Biochemist: The target is the anti-sigma factor antagonist from a Leptospiraceae bacterium.

Target sequence: MSSDFNEEAEILSVVIQSGELLAIRLNEDLKMENAPEFFEGFQQALEDTHSTVVVDFSRIRFVDSSGVGILLKCAHSIRNRGGRFRILGLSRALLSVFKLAGLLKIFEVMENEQAQKEYPALFE

Starting minibinder sequence: DEEFERIRKEFAERLKALKRKAKEKSPDSKLVDRIFYILYSVLESLDDPELIAFFMEIVESRIEELIRKQ

The predicted pose of the binder on its target:
Amino acid sequence: MSSDFNEEAEILSVVIQSGELLAIRLNEDLKMENAPEFFEGFQQALEDTHSTVVVDFSRIRFVDSSGVGILLKCAHSIRNRGGRFRILGLSRALLSVFKLAGLLKIFEVMENEQAQKEYPALFE
Amino acid sequence: DEEFERIRKEFAERLKALKRKAKEKSPDSKLVDRIFYILYSVLESLDDPELIAFFMEIVESRIEELIRKQ
Repeated sequence: MSSDFNEEAEILSVVIQSGELLAIRLNEDLKMENAPEFFEGFQQALEDTHSTVVVDFSRIRFVDSSGVGILLKCAHSIRNRGGRFRILGLSRALLSVFKLAGLLKIFEVMENEQAQKEYPALFE
Repeated sequence: DEEFERIRKEFAERLKALKRKAKEKSPDSKLVDRIFYILYSVLESLDDPELIAFFMEIVESRIEELIRKQ
């Protein structure tokens, strides 16, 4: 029986896809096994008008090195078009990983208070 | 293919040199070890020379900045 196919892990949800903003939410931890699926979903959601991409990490607790690599690929593509790639909702554990690796300079990480103010739809 | 692996190895050697500098300046040698383990792991996962160059540009700039503050 495959009744849980309808509960398939959509690796991401598109929360806002309007004007210059694409806001997506990760629904699964980002790892080697699903990084290609995330990239495909990101590419499908991204439109030429989007100049700001926001990725919400509030539902996940783990990212491996392949996950970091795919996020870098996404950030690089947005930077190449003059855009901004922002991350919010990092758990304490994930924030520590990003800080330890010096990755905060690669990814624009938003404080929760700022994120709530700028992107309230992600917090509903 | 062989050219790509040569480039990756060159950047890995640059990370190694940065790690030595960071350990000389940092009071917390174990933290430096953990940071660079992650950086090596990310470098190993990148399969595009442009992504590697982008990654290395930012990492080198950030690490050199931190070293100067010490």

All structures and binding outcomes here are computed predictions, untested by experiment.

The first trial changes the binder's serine 45 to threonine. The serine, in helix 2, grazes the target's Ser65, Ser66 and Gly69. Does this strengthen predicted binding?

Structural biologist: Yes, stronger binding is predicted, and this design becomes the template, the one we build on and compare against. Thr45 packs against the target's Ser65 and Ser66, its extra methyl group probably filling a small gap.

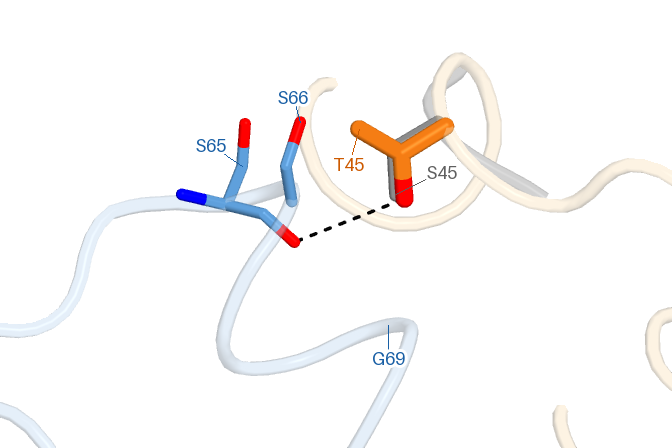
Serine 45 to threonine, with the old side chain gray, the new one orange, and the target's Ser65, Ser66 and Gly69 blue. Throughout, dashed lines are the polar contacts of just the one model drawn; the description keeps to bonds found in a majority of the models.

Biochemist: In binder helix 3, Glu50 brushes the target's His76, while Leu51 rests on its Leu72, Lys73 and His76. Does changing glutamate 50 to alanine and leucine 51 to histidine weaken the interaction?

Structural biologist: Yes, the predicted interaction is far weaker, so the template stays. The binder cannot be placed reliably. I suspect polar histidine suits the leucine's snug site poorly, but the two replacements are not separated.

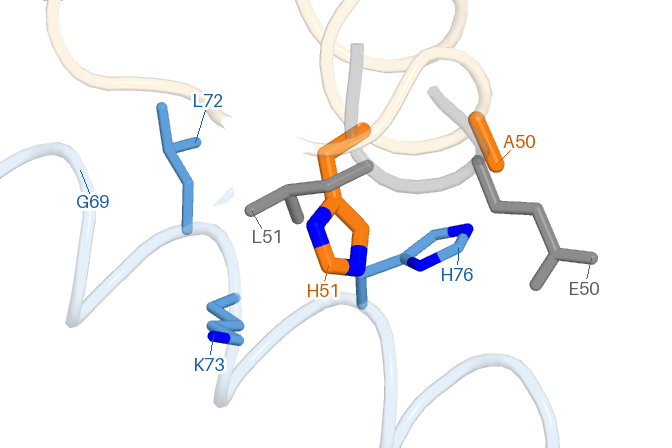
Leucine 51 to histidine and glutamate 50 to alanine, with the target's Leu72, Lys73 and His76.

Biochemist: Arg62 in binder helix 3 lies against the target's Lys105, putting two positive charges close together. Which way does arginine 62 to glutamine push binding?

Structural biologist: Nowhere much in the prediction, and the template keeps arginine. Gln62 still touches that lysine and now hydrogen-bonds to it. The contacts don't explain why this friendlier pairing brings no gain.

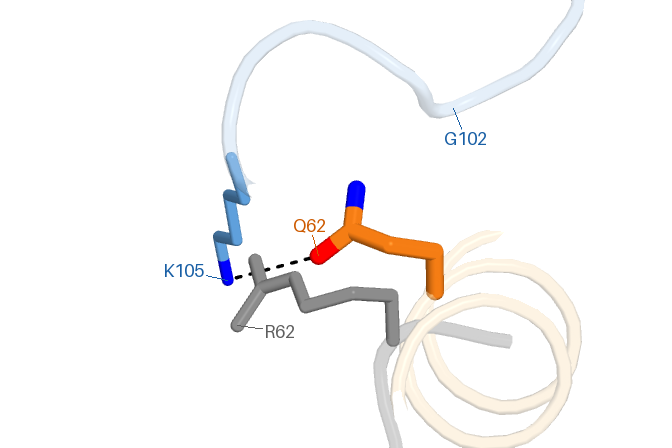
Arginine 62 to glutamine, with the target's Gly102 and Lys105.

Biochemist: Ser41 in binder helix 2 just reaches the target's Ser65. Does serine 41 to tyrosine give stronger binding than the template's?

Structural biologist: No, predicted binding falls sharply, and the replacement is dropped. No dependable binding pose emerges, perhaps because there is too little room for an aromatic ring.

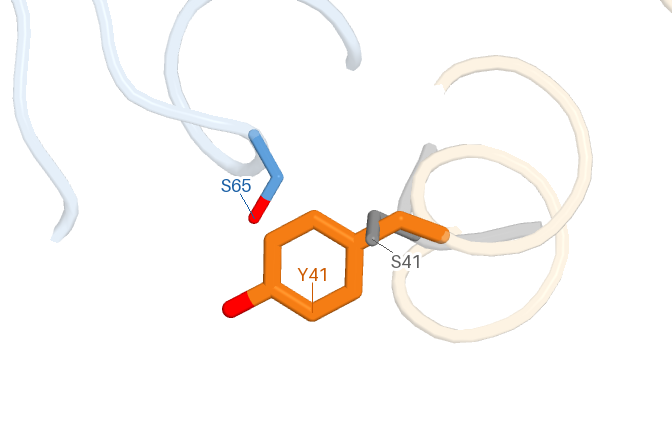
Serine 41 to tyrosine, beside the target's Ser65.

Biochemist: Leu31, in the same binder helix, sits against the target's Leu100. Does leucine 31 to histidine weaken the interaction?

Structural biologist: No, the modelled interaction is essentially unaffected, and the template is unchanged. His31 also rests on the target's Leu100, suggesting this contact doesn't require an aliphatic side chain.

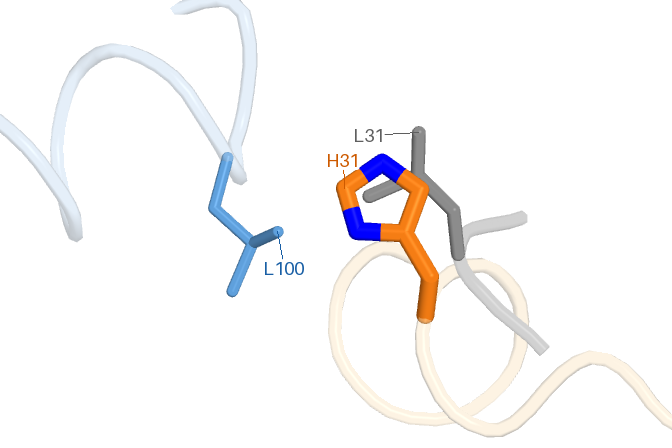
Leucine 31 to histidine, beside the target's Leu100.

Biochemist: Ile38 in binder helix 2 packs against the target's Ala101. In which direction does isoleucine 38 to asparagine move binding?

Structural biologist: Downward, by prediction, so isoleucine stays. The binder's placement becomes uncertain. Asparagine is similar in size but polar, and an alanine's methyl group offers its amide no hydrogen bond, so this spot probably prefers a hydrophobic residue.

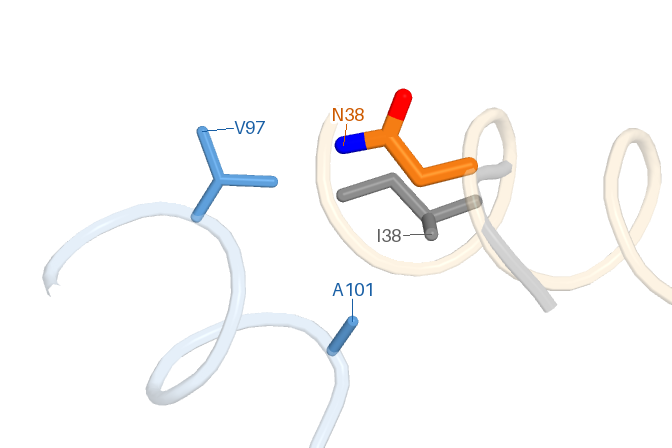
Isoleucine 38 to asparagine, with the target's Val97 and Ala101.

Biochemist: The next trial combines aspartate 47 to glutamate, leucine 51 to lysine and arginine 62 to glutamine. The binder's loop residue Asp47 forms a salt bridge with the target's Lys73. The leucine touches the target's Leu72, Lys73 and His76, and the arginine its Lys105. Does stronger binding result?

Structural biologist: No, computed binding is much weaker, with no trustworthy pose, and none is kept. The glutamine was neutral alone, which points toward the other two. Lysine would put a positive charge beside the target's Lys73, and the longer glutamate might misalign the salt bridge.

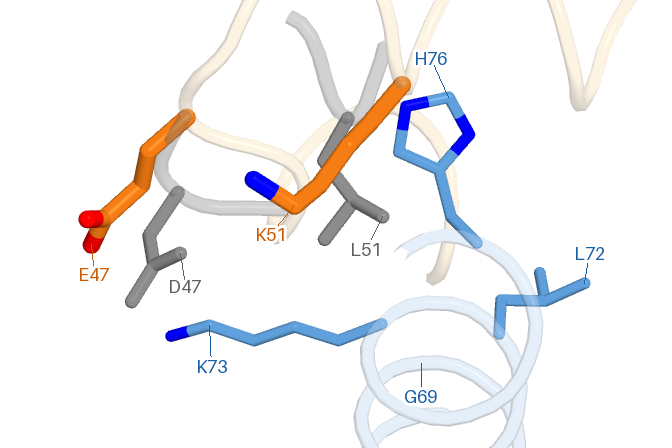
Leucine 51 to lysine and aspartate 47 to glutamate, with the target's Leu72, Lys73 and His76.

Biochemist: Now take arginine 34 to alanine, aspartate 47 to valine and glutamate 50 to glutamine. The arginine, in binder helix 2, has no consistent target contact. The aspartate pairs with the target's Lys73, and the glutamate skims its His76. Is the interaction weakened?

Structural biologist: Yes, severely in the prediction, so the template stands. No convincing complex forms. Valine cannot make the salt bridge, a plausible cause, though the other replacements also remove charges and may contribute.

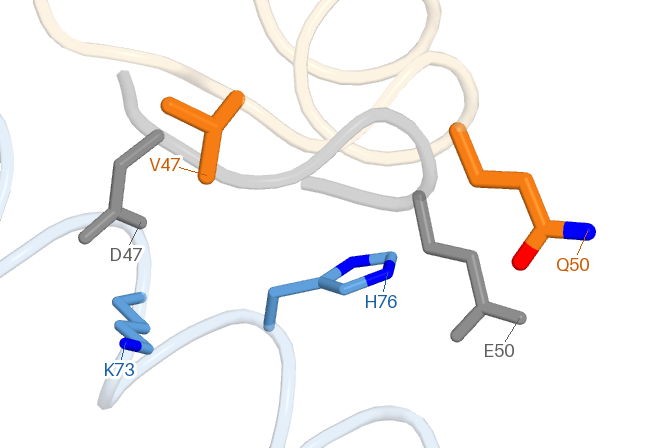
Glutamate 50 to glutamine and aspartate 47 to valine, with the target's Lys73 and His76.

Biochemist: The binder's Leu31 contacts the target's Leu100, and Phe54 in binder helix 3 lies on the target's His76 and Arg79. Where do leucine 31 to tryptophan and phenylalanine 54 to tryptophan push binding?

Structural biologist: Upward in the prediction, and both enter the template. Trp31 makes no lasting target contact, whereas Trp54 keeps the phenylalanine's partners and adds the target's Ala75 and Ile106. The broader ring at 54 likely helps by covering more surface, although its effect isn't isolated.

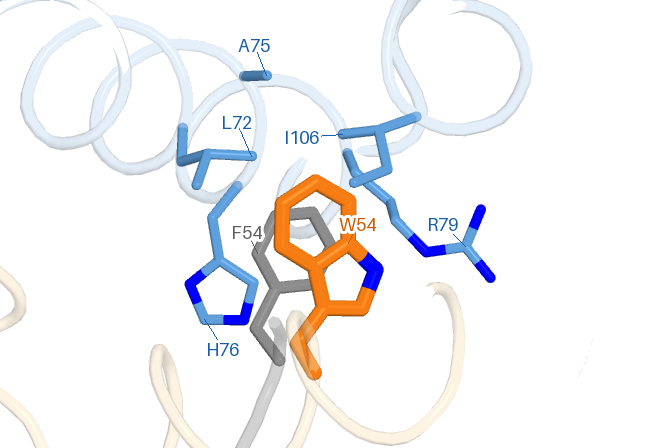
Phenylalanine 54 to tryptophan, with the target's Ala75, His76, Arg79 and Ile106.

Biochemist: Next come the binder's isoleucine 38 to leucine, valine 42 to isoleucine and glutamate 50 to serine. In this template the isoleucine grazes the target's Val97 and Ala101, the valine in helix 2 packs against the target's Ser65 and Val68, and the glutamate brushes its His76. Does binding strengthen?

Structural biologist: Yes, it is predicted to, and all three join the template. Each new residue has the same partners as before, so the contacts don't explain the gain. A subtly closer hydrophobic fit is one possibility.

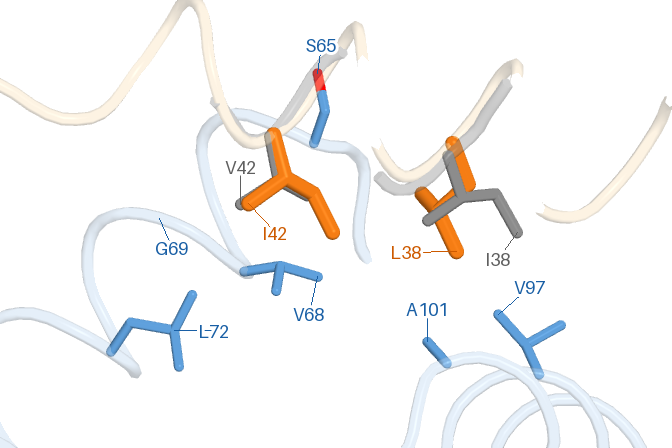
Valine 42 to isoleucine and isoleucine 38 to leucine, with the target's Ser65, Val68, Val97 and Ala101.

Biochemist: Leu66 in binder helix 3 has no regular contact with the target. Does leucine 66 to valine loosen the interaction?

Structural biologist: No, the computed interaction is about the same, and the template keeps leucine. Val66 doesn't engage the target either, which probably explains the indifference.

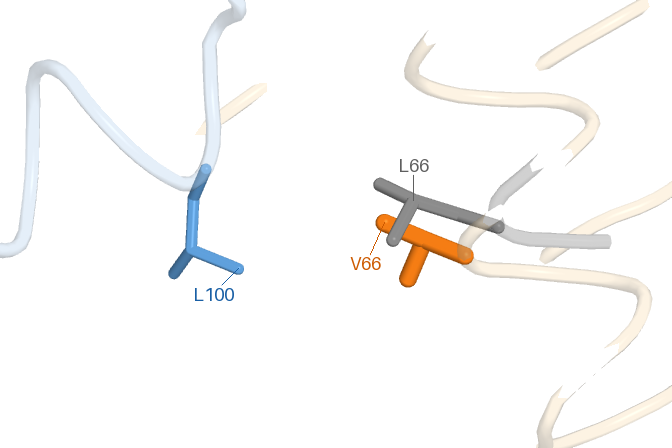
Leucine 66 to valine, with the target's Leu100.

Biochemist: Ile58 in binder helix 3 leans on the target's Ile106. Which way does isoleucine 58 to threonine shift binding?

Structural biologist: Predicted binding stays put, as does the template. Thr58 still reaches the target's Ile106, so a smaller branched side chain seems enough to maintain that contact.

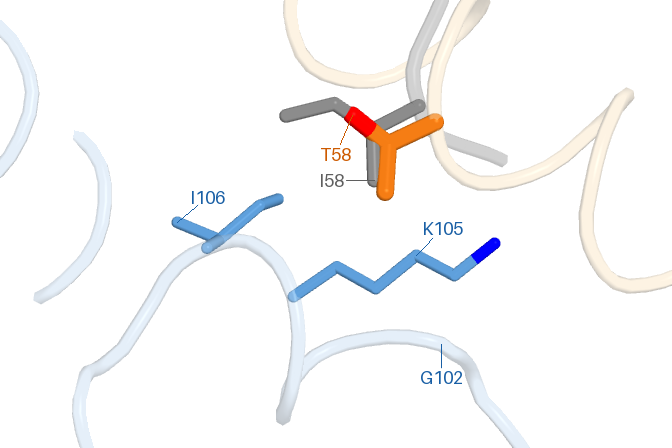
Isoleucine 58 to threonine, with the target's Gly102, Lys105 and Ile106.

Biochemist: The binder's Leu38 lightly touches the target's Val97 and Ala101, and Leu46 in the binder's loop covers the target's Gly69. Do leucine 38 to phenylalanine and leucine 46 to tyrosine improve on the template?

Structural biologist: No, modelled binding weakens greatly, and both are discarded. The binder has no reliable placement. Glycine and alanine let a partner approach closely, so either ring might wedge the proteins apart.

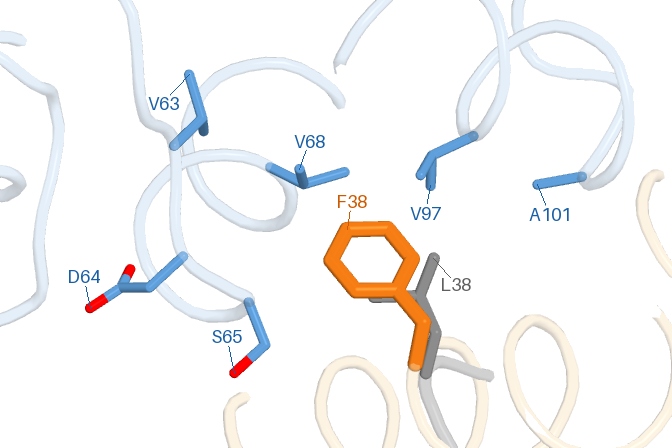
Leucine 38 to phenylalanine, with the target's Ser65, Val68, Val97 and Ala101.

Biochemist: Back at the binder's Ile58, resting on the target's Ile106, does isoleucine 58 to tyrosine weaken the interaction?

Structural biologist: No, the predicted interaction tightens, and this becomes the template. Tyr58 packs against the target's Lys105 and Ile106 and hydrogen-bonds to its Arg79. The binder's Leu39 also gains contact with the target's Ala101. A ring tipped with a hydroxyl probably spans a distance that neither isoleucine nor threonine can.

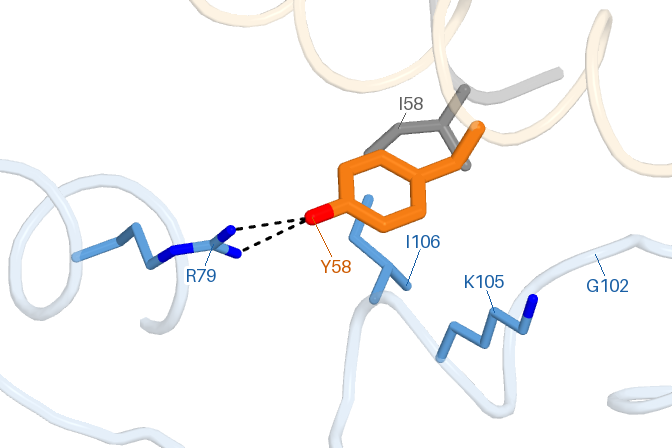
Isoleucine 58 to tyrosine, with the target's Arg79, Lys105 and Ile106.

Biochemist: Glu60 in binder helix 3 has no persistent partner on the target. In which direction does glutamate 60 to arginine push binding?

Structural biologist: Downward, as modelled, so glutamate stays. Arg60 has no partner either, so direct contacts offer no explanation. The charge reversal might disturb the binder's helix or suit this lysine- and arginine-bearing target surface less well.

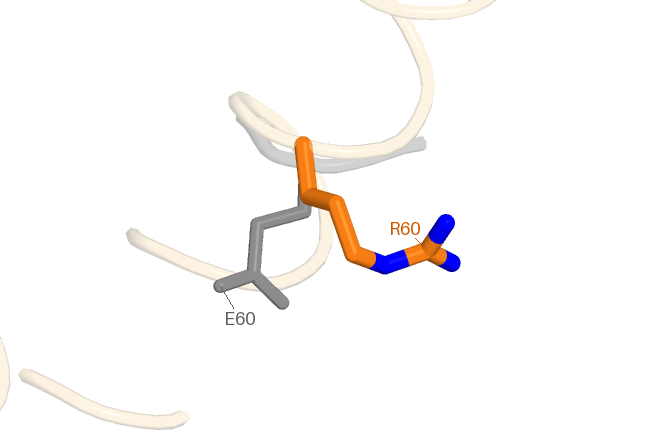
Glutamate 60 to arginine, with no target residue close enough to draw.

Biochemist: Ile35 in binder helix 2 packs against the target's Leu100, while the binder's Tyr58 engages the target's Arg79, Lys105 and Ile106. Do isoleucine 35 to threonine and tyrosine 58 to isoleucine bring stronger binding?

Structural biologist: No, predicted binding weakens, and neither is kept. Thr35 only grazes the target's Leu100, and Ile58 retains just the target's Ile106. A hydrogen bond from the binder's Arg62 to the backbone of the target's Lys99 also disappears. Undoing the tyrosine's gain is a likely cause, while the threonine's share is unclear.

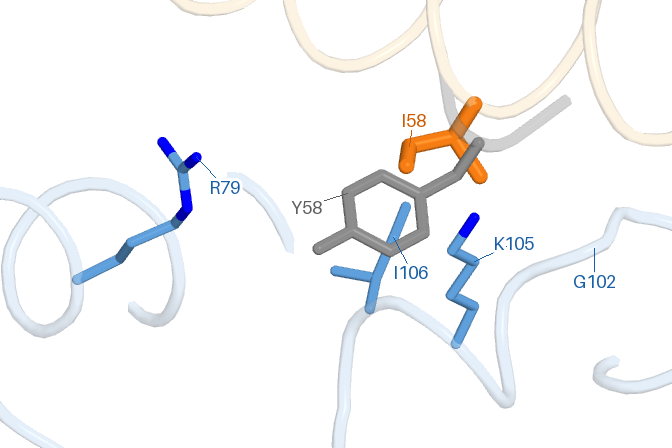
Tyrosine 58 to isoleucine, with the target's Arg79, Lys105 and Ile106.

Biochemist: Gln70, at the binder's C-terminus, makes no sustained target contact. Does glutamine 70 to serine weaken the interaction?

Structural biologist: No, the prediction is essentially unchanged, and the template holds. Ser70 also stays clear of the target, so it presumably has little influence.

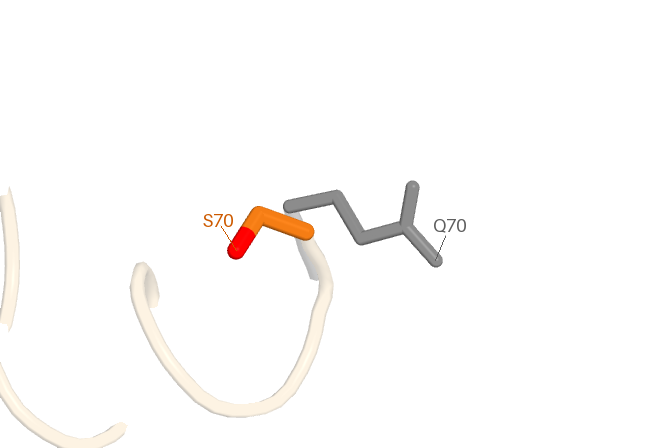
Glutamine 70 to serine, with no target residue near enough to show.

Biochemist: Consider the binder's isoleucine 35 to phenylalanine, tryptophan 54 to leucine and phenylalanine 55 to methionine. On the target, the isoleucine touches Leu100, the tryptophan covers Ala75, His76, Arg79 and Ile106, and the neighboring phenylalanine meets Leu72. Where does binding go?

Structural biologist: Steeply downward in the prediction, and the template is retained. No credible pose remains. Removing two aromatic rings from helix 3 probably costs packing, and added bulk at binder position 35 may crowd the interface, but these effects can't be separated.

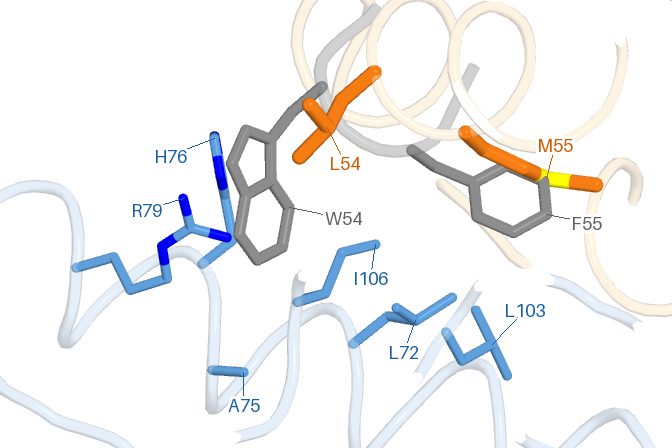
Tryptophan 54 to leucine and phenylalanine 55 to methionine, with the target's Leu72, Ala75, His76, Arg79 and Ile106.

Biochemist: Which design is best overall?

Structural biologist: The template carrying Trp31, Leu38, Ile42, Thr45, Ser50, Trp54 and Tyr58. It is predicted to bind far better than the starting design, and its interface is modelled with confidence.

Final sequence: DEEFERIRKEFAERLKALKRKAKEKSPDSKWVDRIFYLLYSILETLDDPSLIAWFMEYVESRIEELIRKQ

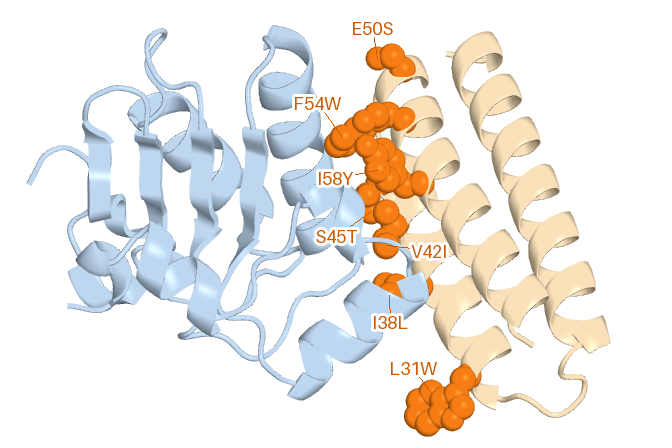
The whole final complex, with the target pale blue, the binder pale orange and side chains that differ from the start as orange spheres.

Biochemist: What does this target want from a binder?

Structural biologist: The predictions favor a mostly hydrophobic face built from two helices and their connecting loop. Along binder helix 2, they favor medium-sized aliphatic side chains: Ile35 on the target's Leu100, Leu38 on its Ser65, Leu39 on its Ala101, and Ile42 on its Ser65 and Val68. The binder's small Thr45 fits against the target's Ser66. In the loop, Leu46 covers the target's Gly69 and Leu72, and Asp47 supplies a negative charge for its Lys73.

On binder helix 3, they favor Leu51 against the target's Leu72, Lys73 and His76, followed by aromatic rings. Trp54 spreads over the target's Ala75, His76, Arg79 and Ile106, Phe55 meets its Leu72, and Tyr58 lies on its Lys105 and Ile106 while hydrogen-bonding to its Arg79. The binder's Arg62 bonds to the backbone of the target's Lys99, though glutamine does about as well in an earlier template. Only the binder's Thr45 and Tyr58 show gains as single replacements.

The predictions argue against a bulky ring at binder position 41, a polar residue like asparagine at 38, and arginine at 60. Less certainly, since the replacements come in groups, they disfavor polar or charged residues at 51, replacing Asp47, adding rings at 38 and 46, and removing those at 54 and 55. Binder positions 31, 66 and 70 appear to tolerate the replacements tried.